# Reading a minibinder's interface with a DUF2835 protein

The surface this minibinder covered, on a DUF2835 domain-containing protein from Gammaproteobacteria, ran from a short helix through a loop carrying a pair of isoleucines and onto neighboring strands. The 77-residue binder laid its first helix against the target's helix and loop, while its first two strands reached across to the target's strands.

Target sequence: MQRIYRFRLELSPEQCLGYYQGIIQYVLVQAESGERVQLRAENFRAFITHNGLSGRFELTTTQHGKFVALKKIN

Starting binder: MLKEILKVLKKYKKYVDLYPVNQNEFVVRSKKTGEEALDIKIKGPADYVIYTKKGKFPAKTDEEFLKILEDLLKELE

All structures and binding effects here were computed, and none was tested experimentally. Each step edited the parent, meaning the best design up to that point.

## The binder's strands and connecting loop

Step 1 was R29V, after which the binder was predicted to bind about as tightly as the parent. On the binder's second strand, R29 had hydrogen-bonded to target Q38, whereas the short, nonpolar valine made no lasting contact. That bond apparently contributed little, as is common where water can satisfy both partners. The parent kept R29.

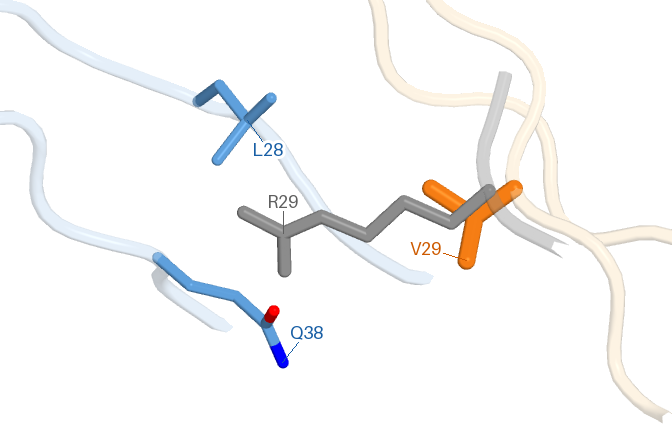
R29V beside target L28 and Q38, with the old side chain in gray, the new one in orange and target residues in blue. These views use one predicted model apiece and draw its polar contacts as dashes; the text follows the consensus of the predictions, so the two can differ.

In step 2, the V27T variant bound less favorably than the parent in the modeled complex. Binder V27, also on the second strand, had rested against target L28; with threonine, the binder could not be placed reliably. Threonine is about valine's size but swaps a methyl for a hydroxyl, so polarity beside a leucine was a plausible problem. Valine stayed.

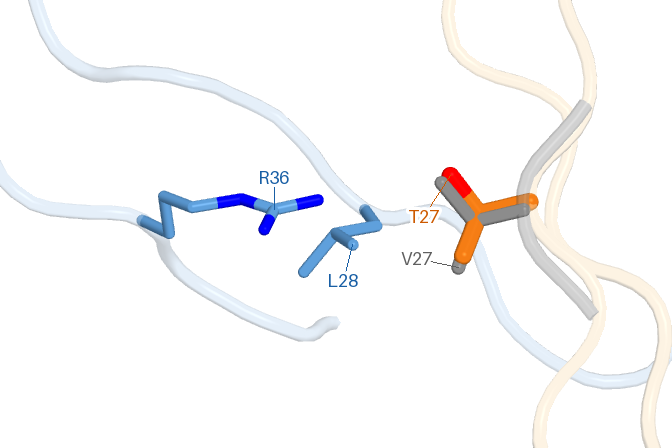
V27T with target L28 and R36.

Step 3 introduced L18R/F26L, and the result was a decline in predicted binding. Binder L18 on the first strand had touched target I24, and binder F26 on the second had lain against target Q15. The variant had no dependable docked arrangement to inspect. A charge beside isoleucine, the loss of a broad ring, or both could have been responsible, and the pair was dropped.

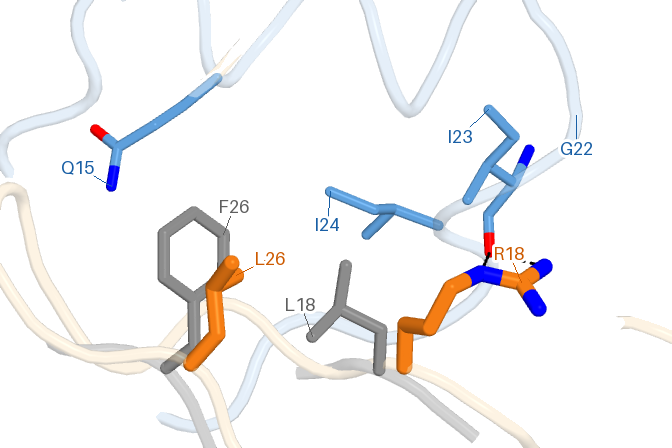
L18R/F26L with target Q15, G22, I23 and I24.

With Y19L/Q23R in step 4, the modeled association seemed to improve. On the binder's first strand, L19 kept tyrosine's packing against target Y26, L28 and Q38 but gave up the hydrogen bond to Q38. In the binder's loop, R23 preserved the backbone pairing with target E10 and the packing against E10 and L11, though not S12. The salt bridge from binder E25 to target R36 also disappeared. These losses did not explain the gain, and neither edit could be credited alone. Both entered the parent.

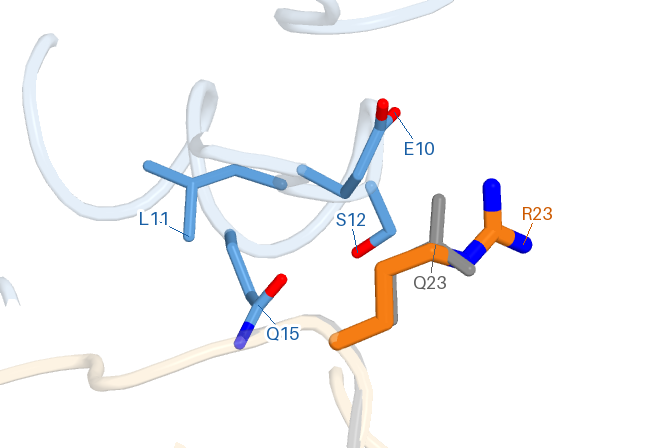
Q23R with target E10, L11, S12 and Q15.

Following P20L/E36W in step 5, the binder was expected to bind less tightly. First-strand P20 had contacted target I24 and paired its backbone with target L28. Leucine kept those interactions, reached target L11 and Q15, and added a backbone bond to target Y26. In a binder loop, W36 made no persistent contact where glutamate had bridged to target R36, although binder E25 regained its own bridge. Losing either proline's rigidity or the charge might have outweighed the added contacts. Neither edit was kept.

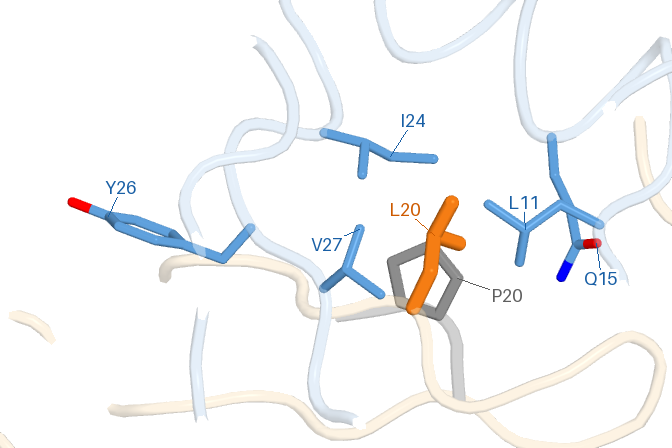
P20L with target L11, Q15, I24, Y26 and V27.

## Around the target's helix and isoleucine loop

In step 6, the K3L variant was computed to bind far more favorably than the parent. K3, on the binder's first helix, had no stable partner, while leucine settled against target E14. Binder P20 also picked up target L11. Lysine might look like the natural match for glutamate, but glutamate's methylene groups offer a packing surface too, and leucine may have used it while supporting the helix. K3L was carried forward.

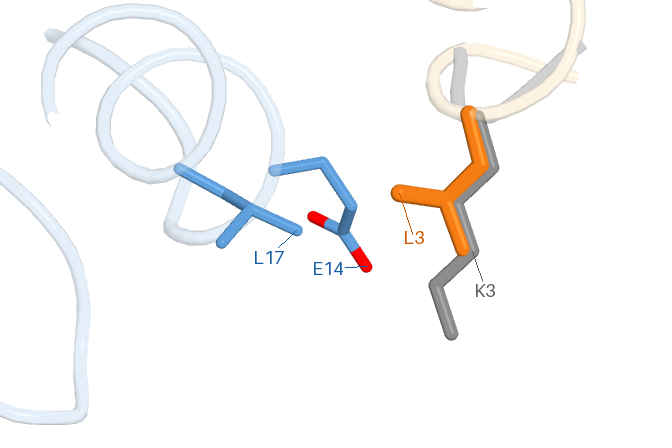
K3L with target E14 and L17.

Step 7 brought in F26Y/R29K and gave essentially no shift in predicted binding. Binder Y26 still lay against target Q15 and now hydrogen-bonded to it, while K29 took over arginine's bond to target Q38. Binder L2 also reached target Q15, and binder E25 bridged to target R36. The new polar interactions may only have repaid the cost of displacing water. The parent was unchanged.

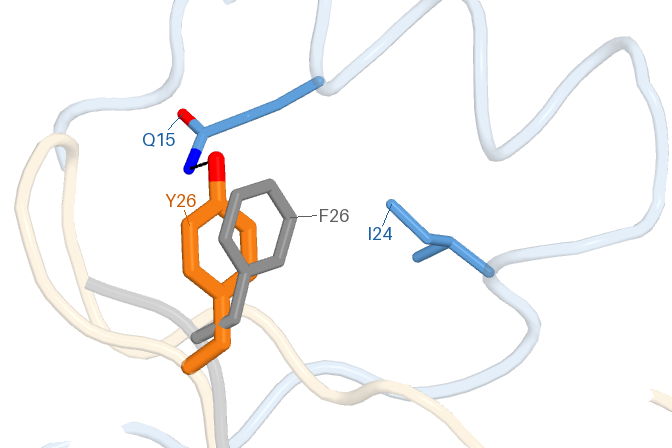
F26Y with target Q15 and I24.

With K13L in step 8, association appeared to strengthen in the model. K13, farther along the binder's first helix, had hydrogen-bonded to the backbone of target G22. Leucine instead leaned on target I23. Covering that hydrophobic side chain was probably worth more than a bond from a flexible lysine. L13 joined the parent.

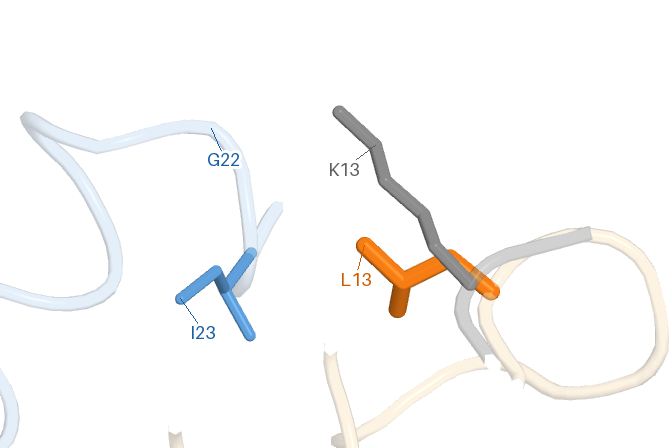
K13L with target G22 and I23.

After L2V/R29K in step 9, the binder was predicted to bind more tightly. At the start of the binder's helix, V2 touched target E14 and Q15, where leucine had touched only E14. K29 maintained the bond to target Q38. Elsewhere, binder D17 met target Y26, binder L19 met target V27, and binder R23 bonded to the backbone of target N51. This suggested a small reseating of the binder, though neither edit was tested alone. Both were retained.

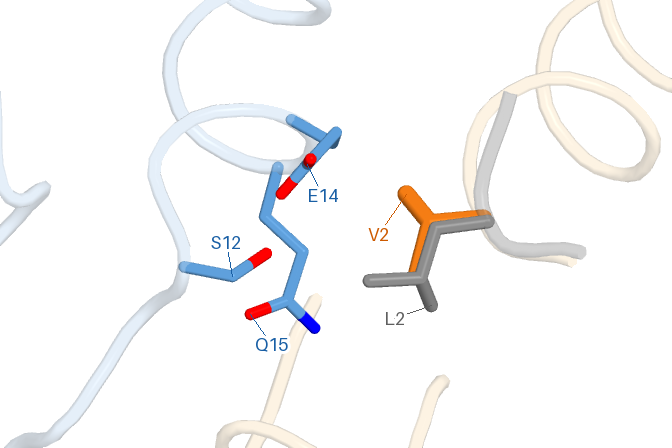
L2V with target S12, E14 and Q15.

In step 10, the modeled L3R/D17M variant bound about as favorably as the parent. R3 only grazed target E14 and L17, where leucine had sat against E14. On the binder's first strand, M17 contacted target Y26 just as aspartate had. Given the large effect of K3L, the contacts left this unexplained: arginine may have served better than lysine, or methionine may have offset a loss. The parent kept L3 and D17.

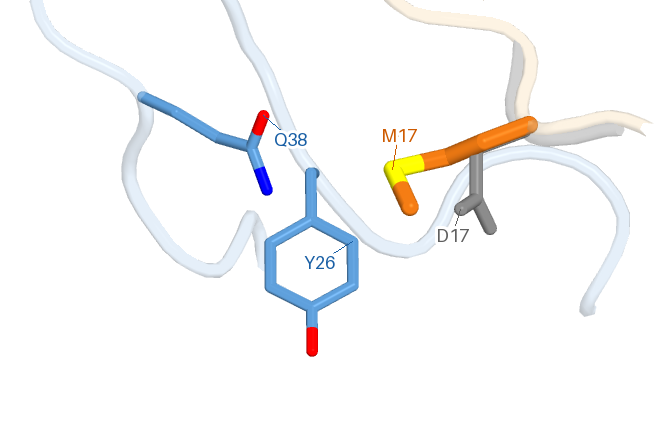
D17M with target Y26 and Q38.

## The first strand against the target's sheet

Step 11 introduced P20I, and what followed was a large decline in predicted binding. Proline had nestled against target L11, I24 and V27. Isoleucine exchanged V27 for target Q15, kept the backbone bond to target L28 and added one to target Y26. However, the contacts that binder D17, L19 and R23 had gained in step 9 vanished. As with P20L, a larger residue lacking proline's ring may have shifted the strand at its neighbors' expense. Proline stayed.

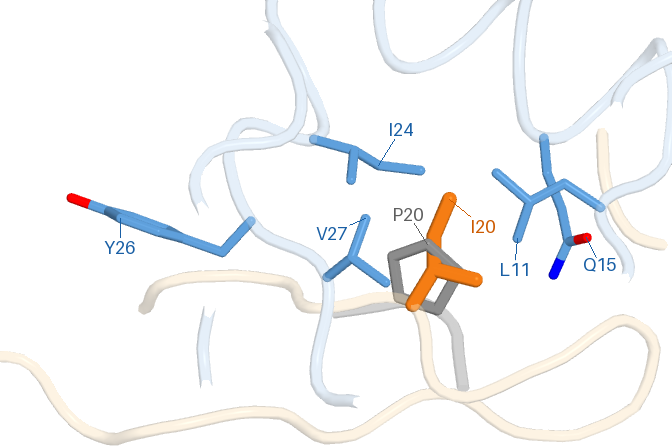
P20I with target L11, Q15, I24, Y26 and V27.

With L19V in step 12, the computed association seemed to hold. Valine still covered target Y26, V27 and L28 but no longer reached Q38. Binder R23 lost its bond to target N51, and binder V27 drew away from target L28. A smaller aliphatic residue was apparently enough at position 19, but it offered no advantage, so L19 remained.

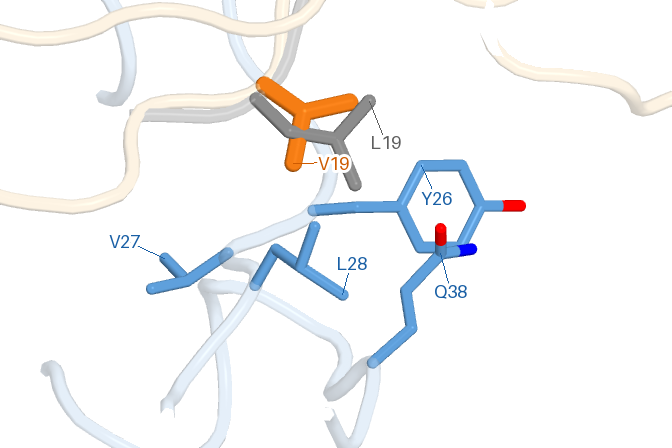
L19V with target Y26, V27, L28 and Q38.

Following D17M/L18Y in step 13, the binder was expected to bind far less tightly. These first-strand positions still touched target Y26 and I24, respectively, and only the bond from binder R23 to target N51 was lost, which hardly explained such a drop. D17M had been tolerated alongside L3R, so suspicion fell on fitting a bulky tyrosine against target I24, although L18Y was never isolated. The pair was discarded.

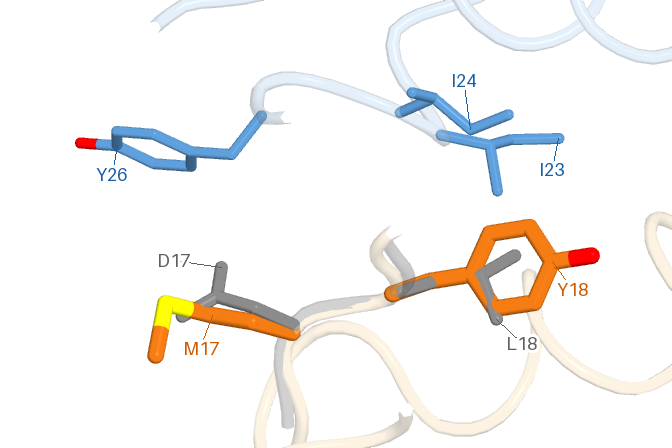
D17M/L18Y with target I23, I24 and Y26.

## Around target E10 and Q15

In step 14, the L13V/N22F variant bound less favorably than the parent in the calculations. On the binder's helix, V13 still touched target I23. At the end of the first strand, F22 kept the backbone hydrogen bond to target Q15 and added packing against target L9 and E10. Meanwhile, binder L19 lost target V27, and binder R23 lost target L11 and N51. The ring may have displaced the adjoining loop, or valine may have suited the helix less well. Neither edit was adopted.

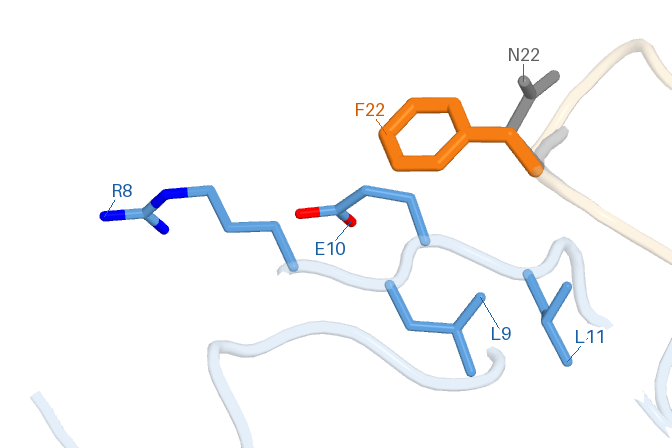
N22F with target R8, L9, E10 and L11.

Step 15 put in F26V and produced a decline in predicted binding. Valine on the binder's second strand scarcely reached target Q15, which the ring had covered. The binder's helix was affected too: V2 lost target Q15, and L6 lost target G18 and I23. The ring therefore seemed to help seat the helix as well as touch the target. F26 was kept.

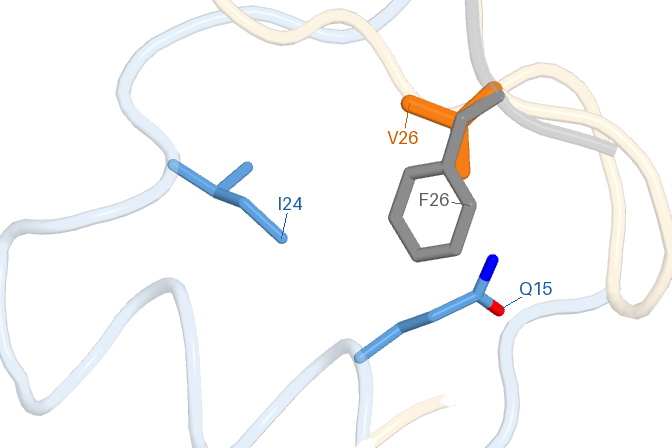
F26V with target Q15 and I24.

With R23E in step 16, the modeled association appeared about unchanged. Glutamate in the binder's loop retained the backbone pairing with target E10 and the packing against E10 and L11, while losing target S12 and N51. The bridge from binder E36 to target R36 also went. Tolerance of a reversed charge suggested that this position worked mainly through its backbone. The parent stood.

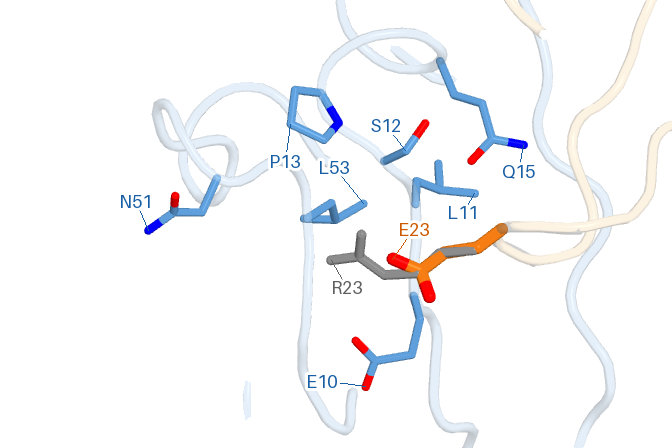
R23E with target E10, L11, S12, P13, Q15, N51 and L53.

## The whole interface

The best design overall was the parent established in step 9, carrying L2V/K3L/K13L/Y19L/Q23R/R29K. It was predicted to bind far better than the start, and its interface was modeled with confidence.

Final binder: MVLEILKVLKKYLKYVDLLPVNRNEFVVKSKKTGEEALDIKIKGPADYVIYTKKGKFPAKTDEEFLKILEDLLKELE

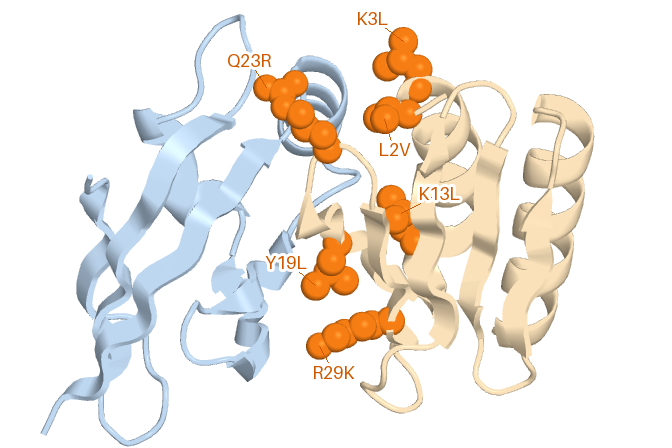
The final complex, with the target in pale blue, the binder in pale orange and side chains that differ from the start as orange spheres.

On the binder's helix, the predictions favored leucine over lysine at position 3, against target E14, and at position 13, against target I23. These were the gains traceable to single edits. On the strands, they favored proline at 20, its backbone paired with target L28; an aromatic ring at 26, over target Q15; and nonpolar valine at 27, beside target L28. Leucine or valine served at binder position 19. Leucine looked safest at 18, against target I24, though that evidence came only from paired edits.

Binder positions 23 and 29 were more permissive, and extra hydrogen bonds or salt bridges were a poor guide to predicted affinity. The models argued against a bulky aliphatic residue at 20, a small side chain at 26, a hydroxyl at 27 and, less certainly, arginine or tyrosine at 18. Overall, they favored closely fitted nonpolar packing that left the backbone pairing and neighboring contacts undisturbed.